The target was a DUF192 domain-containing protein from a Phycisphaerae bacterium, and the binder was a 76-residue minibinder built from helices. Every structure and every binding outcome described here came from computer prediction; nothing was measured in a laboratory.

Target sequence: MYRATILVTLWLSMFLLPAGCQEPDKVQRLPTLQMQIGNKNFTLEVADTEQAQQAGLMFRDSMPADHGMIFVFDKAEVQGFWMKNTRIPLDIIYVAPDGIVVAIKPMQPFDLRSTSSDKPAQYAIELNQGAAAACGLKKGDKLTIPAPPKKGPASTQSR

Starting binder sequence: DKLEEFKRMLEDEDEDILEVLVEILDYVQEQLEAGASVEEMRPFMEFGLEIIEKSEDPNSLPFRQLKSEFEELMNQ

A model of the two together, with the target as the first chain:
């Protein structure tokens, strides 16, 4: 009993710096929602805070084929996205407040050019490149955007 | 002199503002890593922030990201 206590005590006091371990708790984990896009259902991480939107999908090497991210802006305006520090080839889908798809554009890894929504968009959805075409999504289609998880409640992402 | 070079680049309407701002950011980061002080680099970061504020779309995601990066470097 006291041998385990000694190890645990030393471990607790020095636990902050395990050399070979990444800290999984520092990986930004966003709440998700499910929504149908075209003929497929996707799991979308919700970026509705400044910090989440600035991080986006940066530094990720891959994501599941049915995964993506939805950006929820405070107001509809012409939006611009780039691919700084972004390794995954993406499609961006810009969506008006009424759920109408106003633009679908490809984005290449590391491209620093801004990709415009051309028209005001309240939402942007990032998917793996090619996914929008594969699910049959077209400009002018109407999406039903679920209500995102509220920021105030702790996300249901615990464990 | 380097600052005047960046200013001249932004006077060229063919230059992409976002690309020039990234060049400024990269230059500042490189100089800080090489031992330059934040005070020496402040004019570059202030110039970058000024360009962002004067842009037609300072709230676009690329400009918001650049602003955050410049501000983080200034707070070192």
């Amino acid at each position: 009993m006291y041998r385990a206590t000694i190890l645990v005590t030393l471990w607790l006091s020095m636990f902050l710096l395990p050399a070979g371990c990444q800290e999984p708790d520092k990986v930004q984990r966003l709440p998700t929602l499910q929504m149908q896009i075209g003929n497929k259902n996707f799991t979308l991480e919700v970026a509705d805070t400044e910090q989440a939107q600035q991080a986006g999908l940066m530094f990720r090497d891959s994501m599941p084929a049915d995964h993506g991210m939805i950006f929820v802006f405070d107001k509809a305006e012409v939006q611009g996205f780039w691919m700084k520090n972004t390794r995954i080839p993406l499609d961006i889908i810009y969506v008006a407040p009424d759920g109408i798809v106003v633009a679908i554009k490809p984005m290449q890894p590391f491209d620093l050019r801004s990709t415009s929504s051309d028209k005001p968009a309240q939402y942007a959805i990032e998917l793996n490149q090619g996914a929008a075409a594969a699910c049959g999504l077209k400009k002018g289609d109407k999406l039903t955007i679920p209500a995102p998880p509220k920021k105030g409640p702790a996300s249901t992402q615990s464990r | 002199d380097k600052l005047e070079e960046f200013k001249r680049m932004l006077e060229d309407e063919d230059e992409d503002i976002l690309e020039v701002l990234v060049e400024i950011l990269d230059y500042v980061q490189e100089q800080l890593e090489a031992g330059a002080s934040v005070e020496e680099m402040r004019p570059f970061m202030e110039f970058g922030l000024e360009i962002i504020e004067k842009s037609e779309d300072p709230n676009s995601l690329p400009f918001r990201q650049l602003k955050s990066e410049f501000e983080e470097l200034m707070n070192q």

The site on the target combined a helix carrying E50, Q53 and Q54 with nearby loops that presented G80, F81, W82 and L112. It therefore offered greasy and aromatic surface beside polar groups and one acid, with the basic K84 close by.

In the starting model, the binder met this site with two helices. From helix 2, L18 and V22 lay against the target's W82, and V22 also reached L112. From helix 4, L61 touched Q53, Q54 and F81, while P62 covered G80, F81 and W82. Further along that helix, R64 formed a salt bridge with E50 and a hydrogen bond to Q53, Q65 touched Q54 and W82 and hydrogen-bonded to W82, and L66 added another contact with W82. S68 hydrogen-bonded to Q54, and E69 formed a salt bridge with K84. Each design below changed the parent, meaning the best predicted binder so far.

### Design 1: L18F + E69K

This design changed two contact positions of the binder, L18 on helix 2 and E69 on helix 4. It was a far poorer predicted binder, and the parent was kept. In the parent, L18 rested on the target's W82 and E69 paired with K84. The prediction gave no trustworthy placement for the new version, so its contacts could not be read. Lysine at 69 would have set a positive charge near the positive K84, which may have contributed, but the larger F18 changed at the same time and the two effects could not be separated.

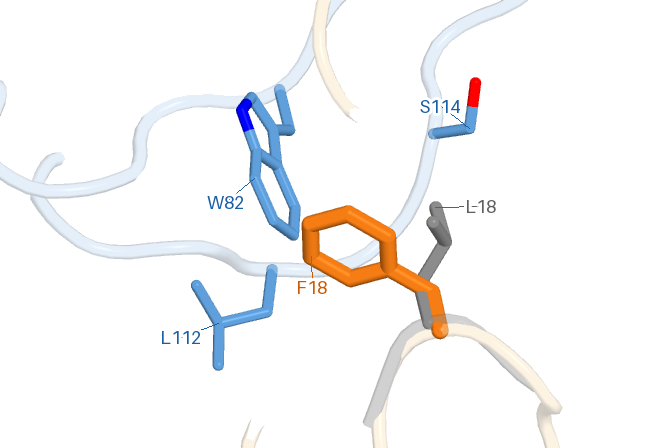
L18F on binder helix 2, laid onto the earlier design's pose, with the old side chain in gray, the new one in orange and the target's W82, L112 and S114 in blue. Throughout, dashed lines are the polar contacts of just the one model drawn; some don't hold up in repeat predictions, and the text doesn't count them.

### Design 2: L18K + E69D

The same two binder positions changed again, this time to lysine and aspartate. Predicted affinity fell sharply, and the parent stayed in place. L18 had given W82 a greasy partner, whereas K18 brought a charge to that spot. D69 kept the negative charge that faced K84, but on a shorter side chain. Losing the greasy contact may have hurt, although no reliable pose emerged to confirm it and the pair was tested only together.

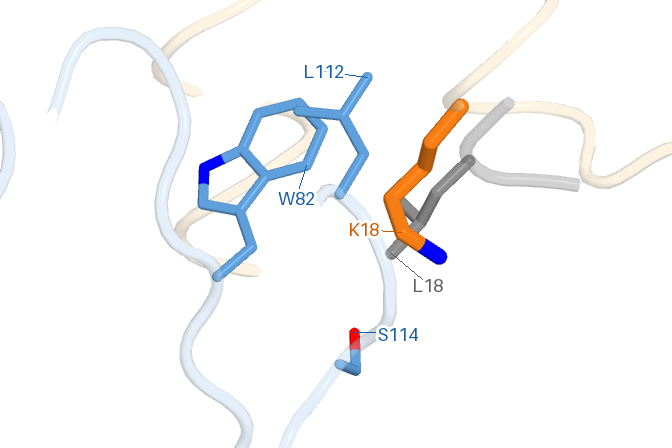
L18K on binder helix 2, shown with the target's W82, L112 and S114.

### Design 3: V22L + R64A

Here the binder's V22 on helix 2 became a slightly larger leucine, and R64 on helix 4 was cut back to alanine. The result was a much poorer predicted binder, so neither mutation was carried forward. V22 had touched the target's W82 and L112, and R64 had held E50 through a salt bridge and Q53 through a hydrogen bond. Alanine has no charge to offer E50, a likely part of the loss. The share due to V22L is unknown, as the binder could not be placed with confidence.

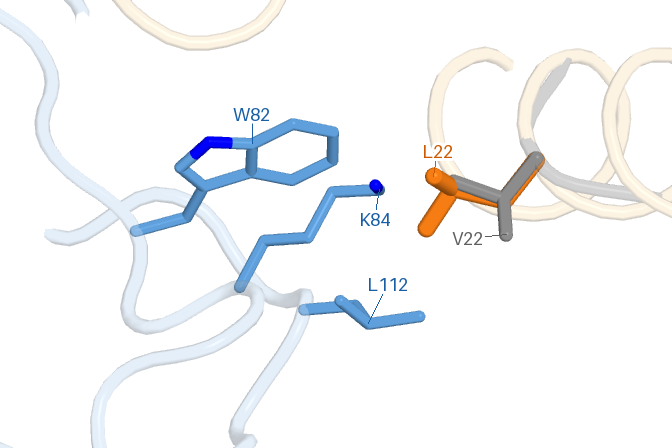
V22L on binder helix 2, laid onto the earlier design's pose, with the target's W82, K84 and L112.

### Design 4: L61F

This design carried one mutation, at the start of the binder's helix 4. Predicted affinity dropped by a large margin, and L61 was retained in the parent. L61 had sat against the target's Q53, Q54 and F81. Phenylalanine is also greasy, so polarity does not account for the fall; its greater bulk may have been hard to fit. That remains an inference, because the predicted complex was too uncertain to show where F61 would go.

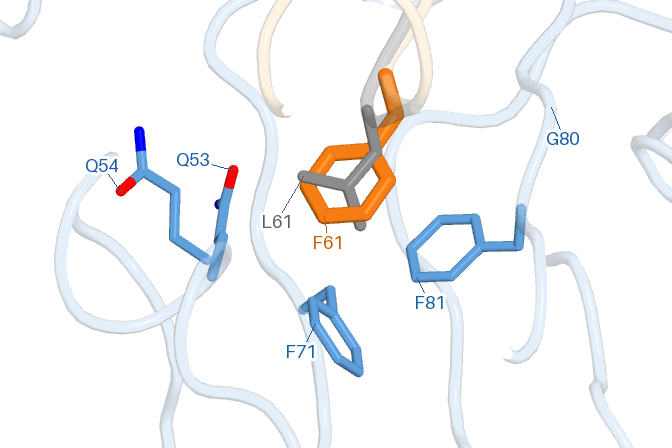
L61F on binder helix 4, with the target's Q53, Q54, F71, G80 and F81.

### Design 5: L18W + S68N

The binder's L18 became tryptophan, and S68, further along helix 4, became asparagine. This too was a far poorer predicted binder, and the parent did not change. L18 had lain against the target's W82, while S68 had made a hydrogen bond to Q54. Tryptophan is much larger than leucine and asparagine larger than serine, so crowding is possible at either place. With no dependable pose and both positions altered, the blame could not be assigned.

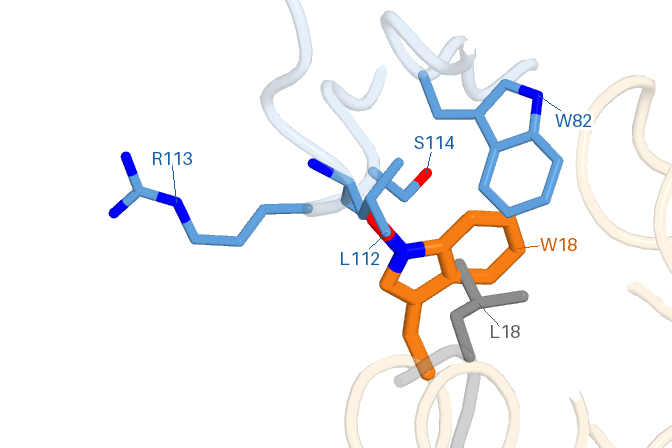
L18W on binder helix 2, with the target's W82, L112, R113 and S114.

### Design 6: R64Y + E69A

Both mutations fell on the binder's helix 4, and both removed a charged side chain. The design lost a great deal of predicted affinity and was set aside. The parent's R64 bridged to the target's E50 and hydrogen-bonded to Q53, while E69 bridged to K84. Neither tyrosine nor alanine could replace those charge pairs, which probably weakened the interface. The prediction did not settle on a binding pose, and this design alone could not show which loss weighed more.

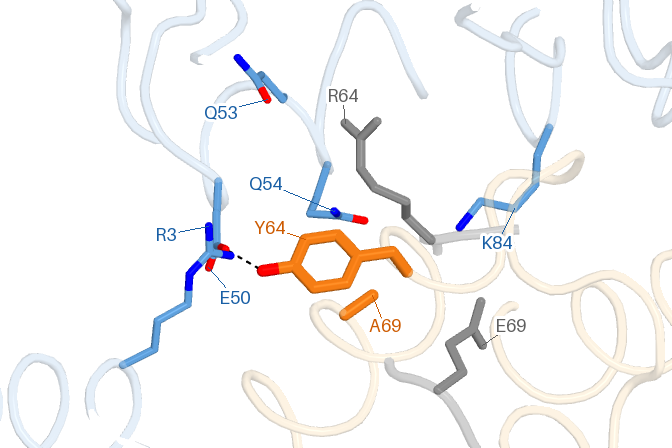
R64Y and E69A on binder helix 4, with the target's R3, E50, Q53, Q54 and K84.

### Design 7: E15Y + L61I

One mutation lay in a binder loop away from the target, E15Y, and the other at the start of helix 4, L61I. Together they made a better predicted binder, and this design became the parent. Position 15 had no steady contact with the target before or after. I61 kept its contacts with the target's Q53 and F81, gave up Q54, and gained a backbone-to-backbone hydrogen bond with G80. The neighboring S60 also came to touch G80. Isoleucine is as greasy as leucine and of the same size, which may explain why the site accepted it. The gain belongs to the pair, since neither mutation was tested alone.

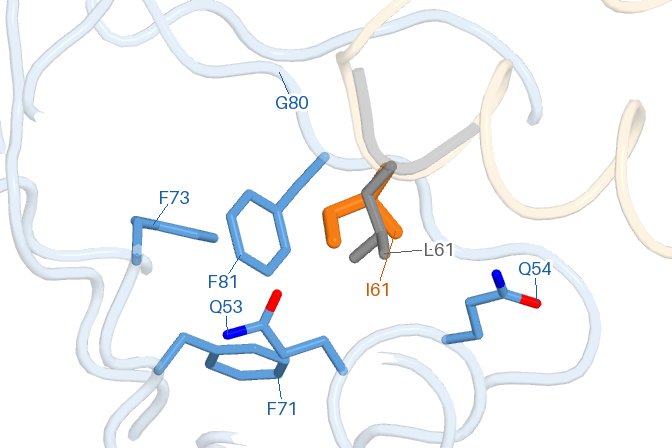
L61I on binder helix 4, with the target's Q53, Q54, F71, F73, G80 and F81.

### Design 8: E69W

A single mutation replaced the acid at binder position 69 with a large aromatic. Predicted affinity was about unchanged, so the parent remained as it was. E69 had formed a salt bridge with the target's K84; W69 instead lay against both W82 and K84. The pose shifted, and the hydrogen bond from the binder's S68 to Q54 disappeared. The new aromatic contact may have made up for the lost charge pair.

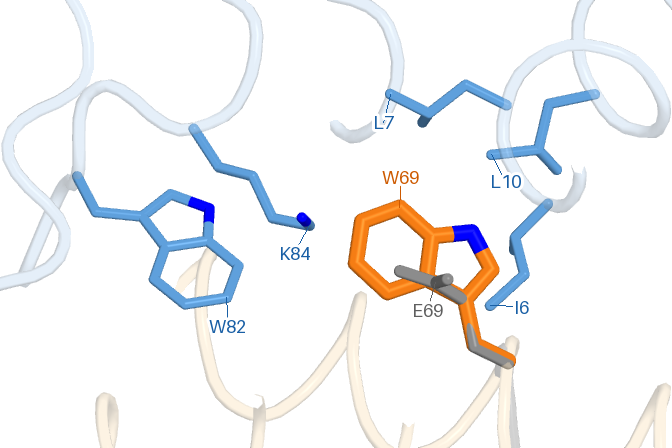
E69W on binder helix 4, with the old binder laid onto the new pose and the target's I6, L7, L10, W82 and K84.

### Design 9: S60T

This mutation sat in the binder loop just before helix 4. It produced a better predicted binder and was carried forward as the new parent. S60 had touched only the target's G80, while T60 reached Q79 as well. Elsewhere, the binder's D57 gained a contact with V78, and the backbone of R64 gained a hydrogen bond to Q54. Threonine is serine with one extra methyl group, and that small addition may have filled the space beside the loop a little better.

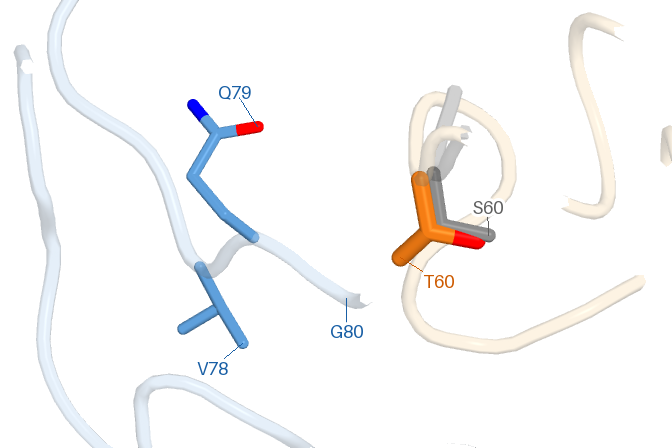
S60T in the binder loop before helix 4, with the target's V78, Q79 and G80.

### Design 10: P62I

The proline near the start of the binder's helix 4 was exchanged for isoleucine. The design was a far poorer predicted binder, and P62 stayed in the parent. I62 still touched the target's G80, F81 and W82, and even added S114, so the local contacts do not explain the fall. The pose had moved, however, costing D16's contact with R113, I61's backbone hydrogen bond with G80 and Q65's contact with W82. Proline is unusually rigid, and losing that rigidity may have allowed the shift.

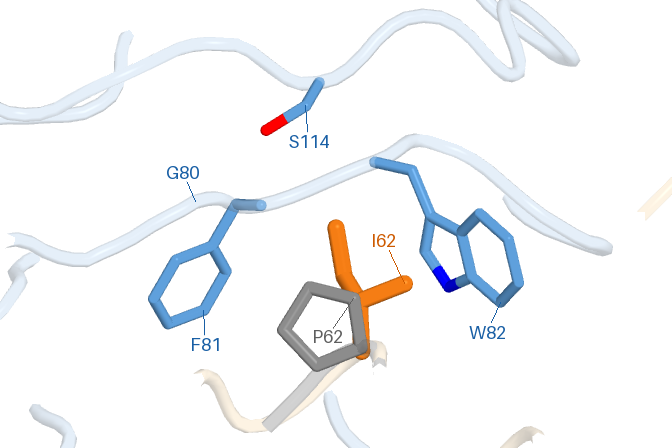
P62I on binder helix 4, with the old binder laid onto the new pose and the target's G80, F81, W82 and S114.

### Design 11: R64Y

Tyrosine returned at binder position 64, now as the only change. Predicted affinity fell steeply, and the parent kept its arginine. Y64 did contact the target's E50 and Q54, with a hydrogen bond to E50, but it could not form the salt bridge that R64 had made. The binder's D16 also lost R113, and Q65 lost both Q54 and W82. Missing positive charge opposite E50 is the simplest explanation. It also showed that, in this parent at least, R64Y did great harm without any change at 69.

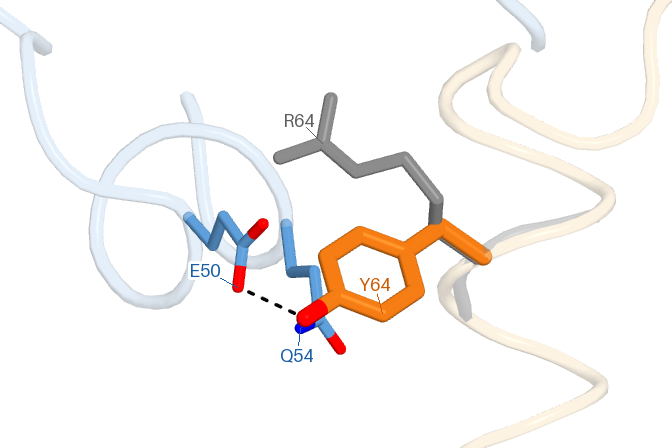
R64Y on binder helix 4, with the old binder laid onto the new pose and the target's E50 and Q54.

### Design 12: R64K

The same binder position was then given lysine, the other long, positively charged side chain. The design was on a par with its parent, which was therefore kept. K64 preserved the salt bridge with the target's E50 but lost the hydrogen bond to Q53 and the backbone hydrogen bond to Q54. Meanwhile, the binder's I61 picked up contacts with F71 and F73. Keeping the positive charge probably mattered more than keeping every hydrogen bond.

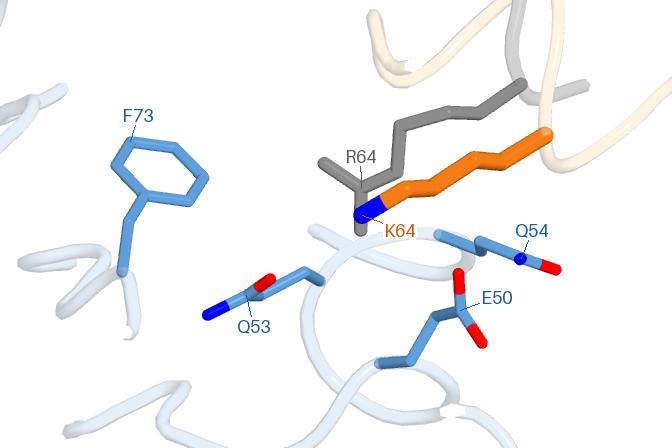
R64K on binder helix 4, with the target's E50, Q53, Q54 and F73.

### Design 13: E30Q + Q65R

This design joined a mutation away from the target, E30Q on the binder's helix 2, to one inside the interface, Q65R on helix 4. It was a better predicted binder and became the parent. Position 30 made no steady contact in either version. R65 still lay against the target's Q54 and W82, though without the earlier hydrogen bond to W82. I61 gained F71 and F73 but gave up Q53, L18 lost W82, and the backbone of R64 lost its hydrogen bond to Q54. With contacts both won and lost, the model does not clearly explain the gain, nor can it be credited to either mutation alone.

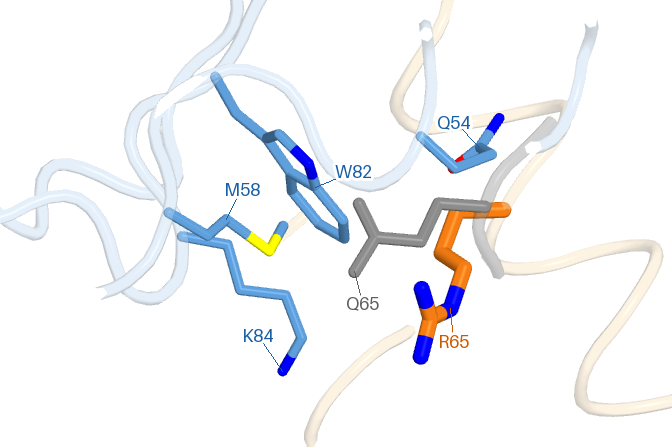
Q65R on binder helix 4, with the target's Q54, M58, W82 and K84.

### Design 14: E13P

The mutation placed a proline in a binder loop that had no steady contact with the target. Predicted affinity held level, and the parent was not replaced. P13 made no steady contact either, although the overall pose shifted. In the new pose, the binder's E19 came close to the target's D111, two like charges that would tend to repel. Any such cost was evidently too small, or too well balanced, to change the outcome.

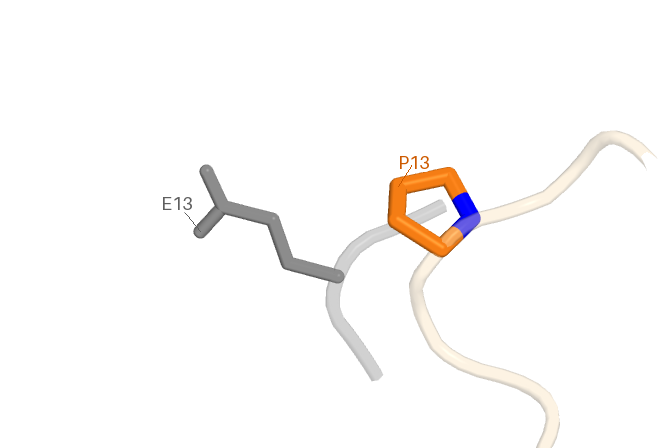
E13P in its binder loop, where no target residue is close enough to be drawn.

### Design 15: T60S

This mutation put serine back at binder position 60. The design was a poorer predicted binder, and T60 was retained. S60 touched only the target's G80, losing the contact with Q79. The pose shifted too: L18 regained W82, N59 met E77 and I61 regained Q53, but D16 lost R113 and V22 lost both W82 and L112. Serine's smaller size may have left the loop less well filled, in keeping with the earlier change in the other direction.

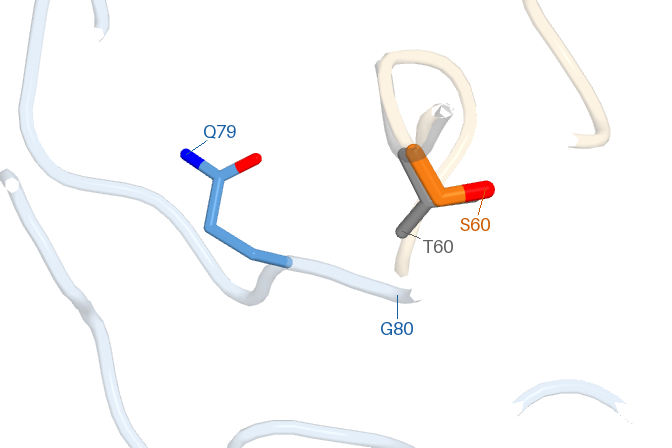
T60S in the binder loop before helix 4, with the old binder laid onto the new pose and the target's Q79 and G80.

### Design 16: K2I

Near the beginning of the binder's helix 1, a charged lysine became a greasy isoleucine. Predicted affinity was essentially the same, and the parent carried on unchanged. Neither K2 nor I2 made a steady contact with the target, which fits the flat result. The pose did shift, but no particular contact was tied to that movement.

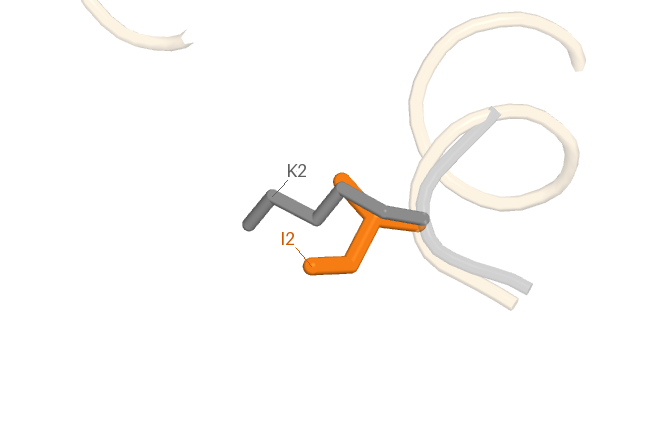
K2I on binder helix 1, with the old binder laid onto the new pose and no target residue close enough to be drawn.

### Design 17: P62F

Binder position 62 changed again, this time from proline to a large aromatic. The outcome was a far poorer predicted binder, and the proline was kept. P62 had rested on the target's F81 and W82. Phenylalanine might have been expected to suit two aromatic neighbors, yet no convincing pose was found. As with isoleucine here, the loss of proline's rigidity is a plausible cause, though not a proven one.

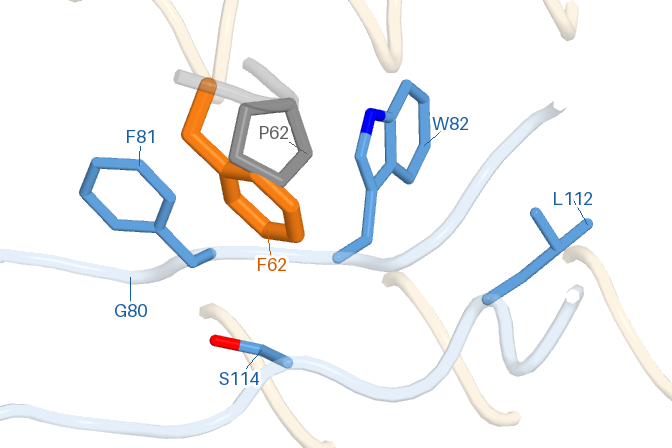
P62F on binder helix 4, with the target's G80, F81, W82, L112 and S114.

### Design 18: T60R + P62V

The last design altered two nearby binder positions, giving the loop a long, charged arginine and helix 4 a valine in place of its proline. Predicted affinity fell heavily, and neither mutation was adopted. T60 had touched the target's Q79 and G80, and P62 had touched F81 and W82. Arginine is far larger than threonine, while valine lacks proline's rigid ring; either could have disturbed the fit. The pose was too uncertain to tell them apart.

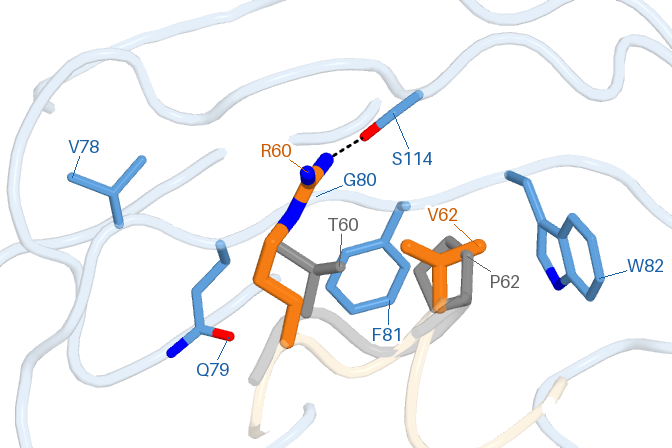
T60R and P62V at the start of binder helix 4, with the target's V78, Q79, G80, F81, W82 and S114.

### The best design

The best predicted binder was the parent formed by E30Q + Q65R, which also carried E15Y, L61I and S60T. Its predicted affinity was far above that of the starting design.

Final binder sequence: DKLEEFKRMLEDEDYDILEVLVEILDYVQQQLEAGASVEEMRPFMEFGLEIIEKSEDPNTIPFRRLKSEFEELMNQ

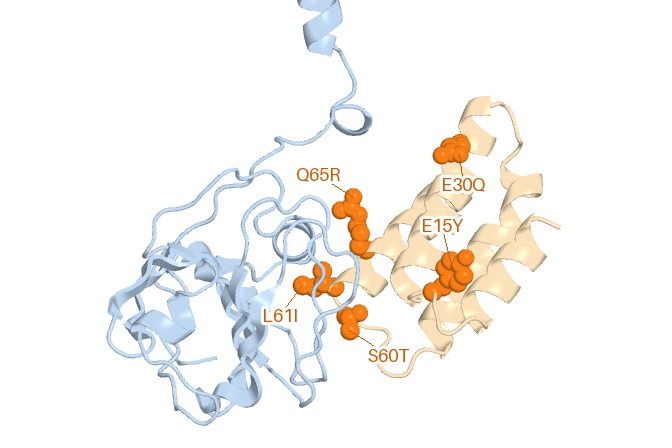
The whole final complex, with the target in pale blue, the binder in pale orange and the side chains that differ from the start as orange spheres.

### What this target wants from a binder

The predictions favor a binder whose helix 4, with the loop before it, carries most of the interface. At position 64, they favor a long, positively charged side chain facing the target's E50: lysine matched arginine, while tyrosine alone did great harm.

Position 60 favors a small side chain with slightly more bulk than serine. Threonine did better in both directions of that comparison; arginine failed, but only alongside P62V. Position 61 favors a compact greasy residue near F71, F73 and F81. Phenylalanine alone was strongly unfavorable, and isoleucine improved the design in company with E15Y.

Proline is the safest choice at position 62. Isoleucine and phenylalanine each failed alone, and valine failed together with T60R, so greasy character by itself was not enough. Arginine at 65 is promising beside Q54 and W82, though its benefit was never separated from that of E30Q.

On helix 2, leucine at 18 and valine at 22 offer greasy surface toward W82, L112 and S114. Replacing L18 with phenylalanine, lysine or tryptophan always went badly, but always with a second mutation, so the advice to keep leucine is cautious. The evidence at 22 is thinner still. The acid at 69 looks replaceable, at least by tryptophan, and changes at 2 and 13, away from the target, made little difference.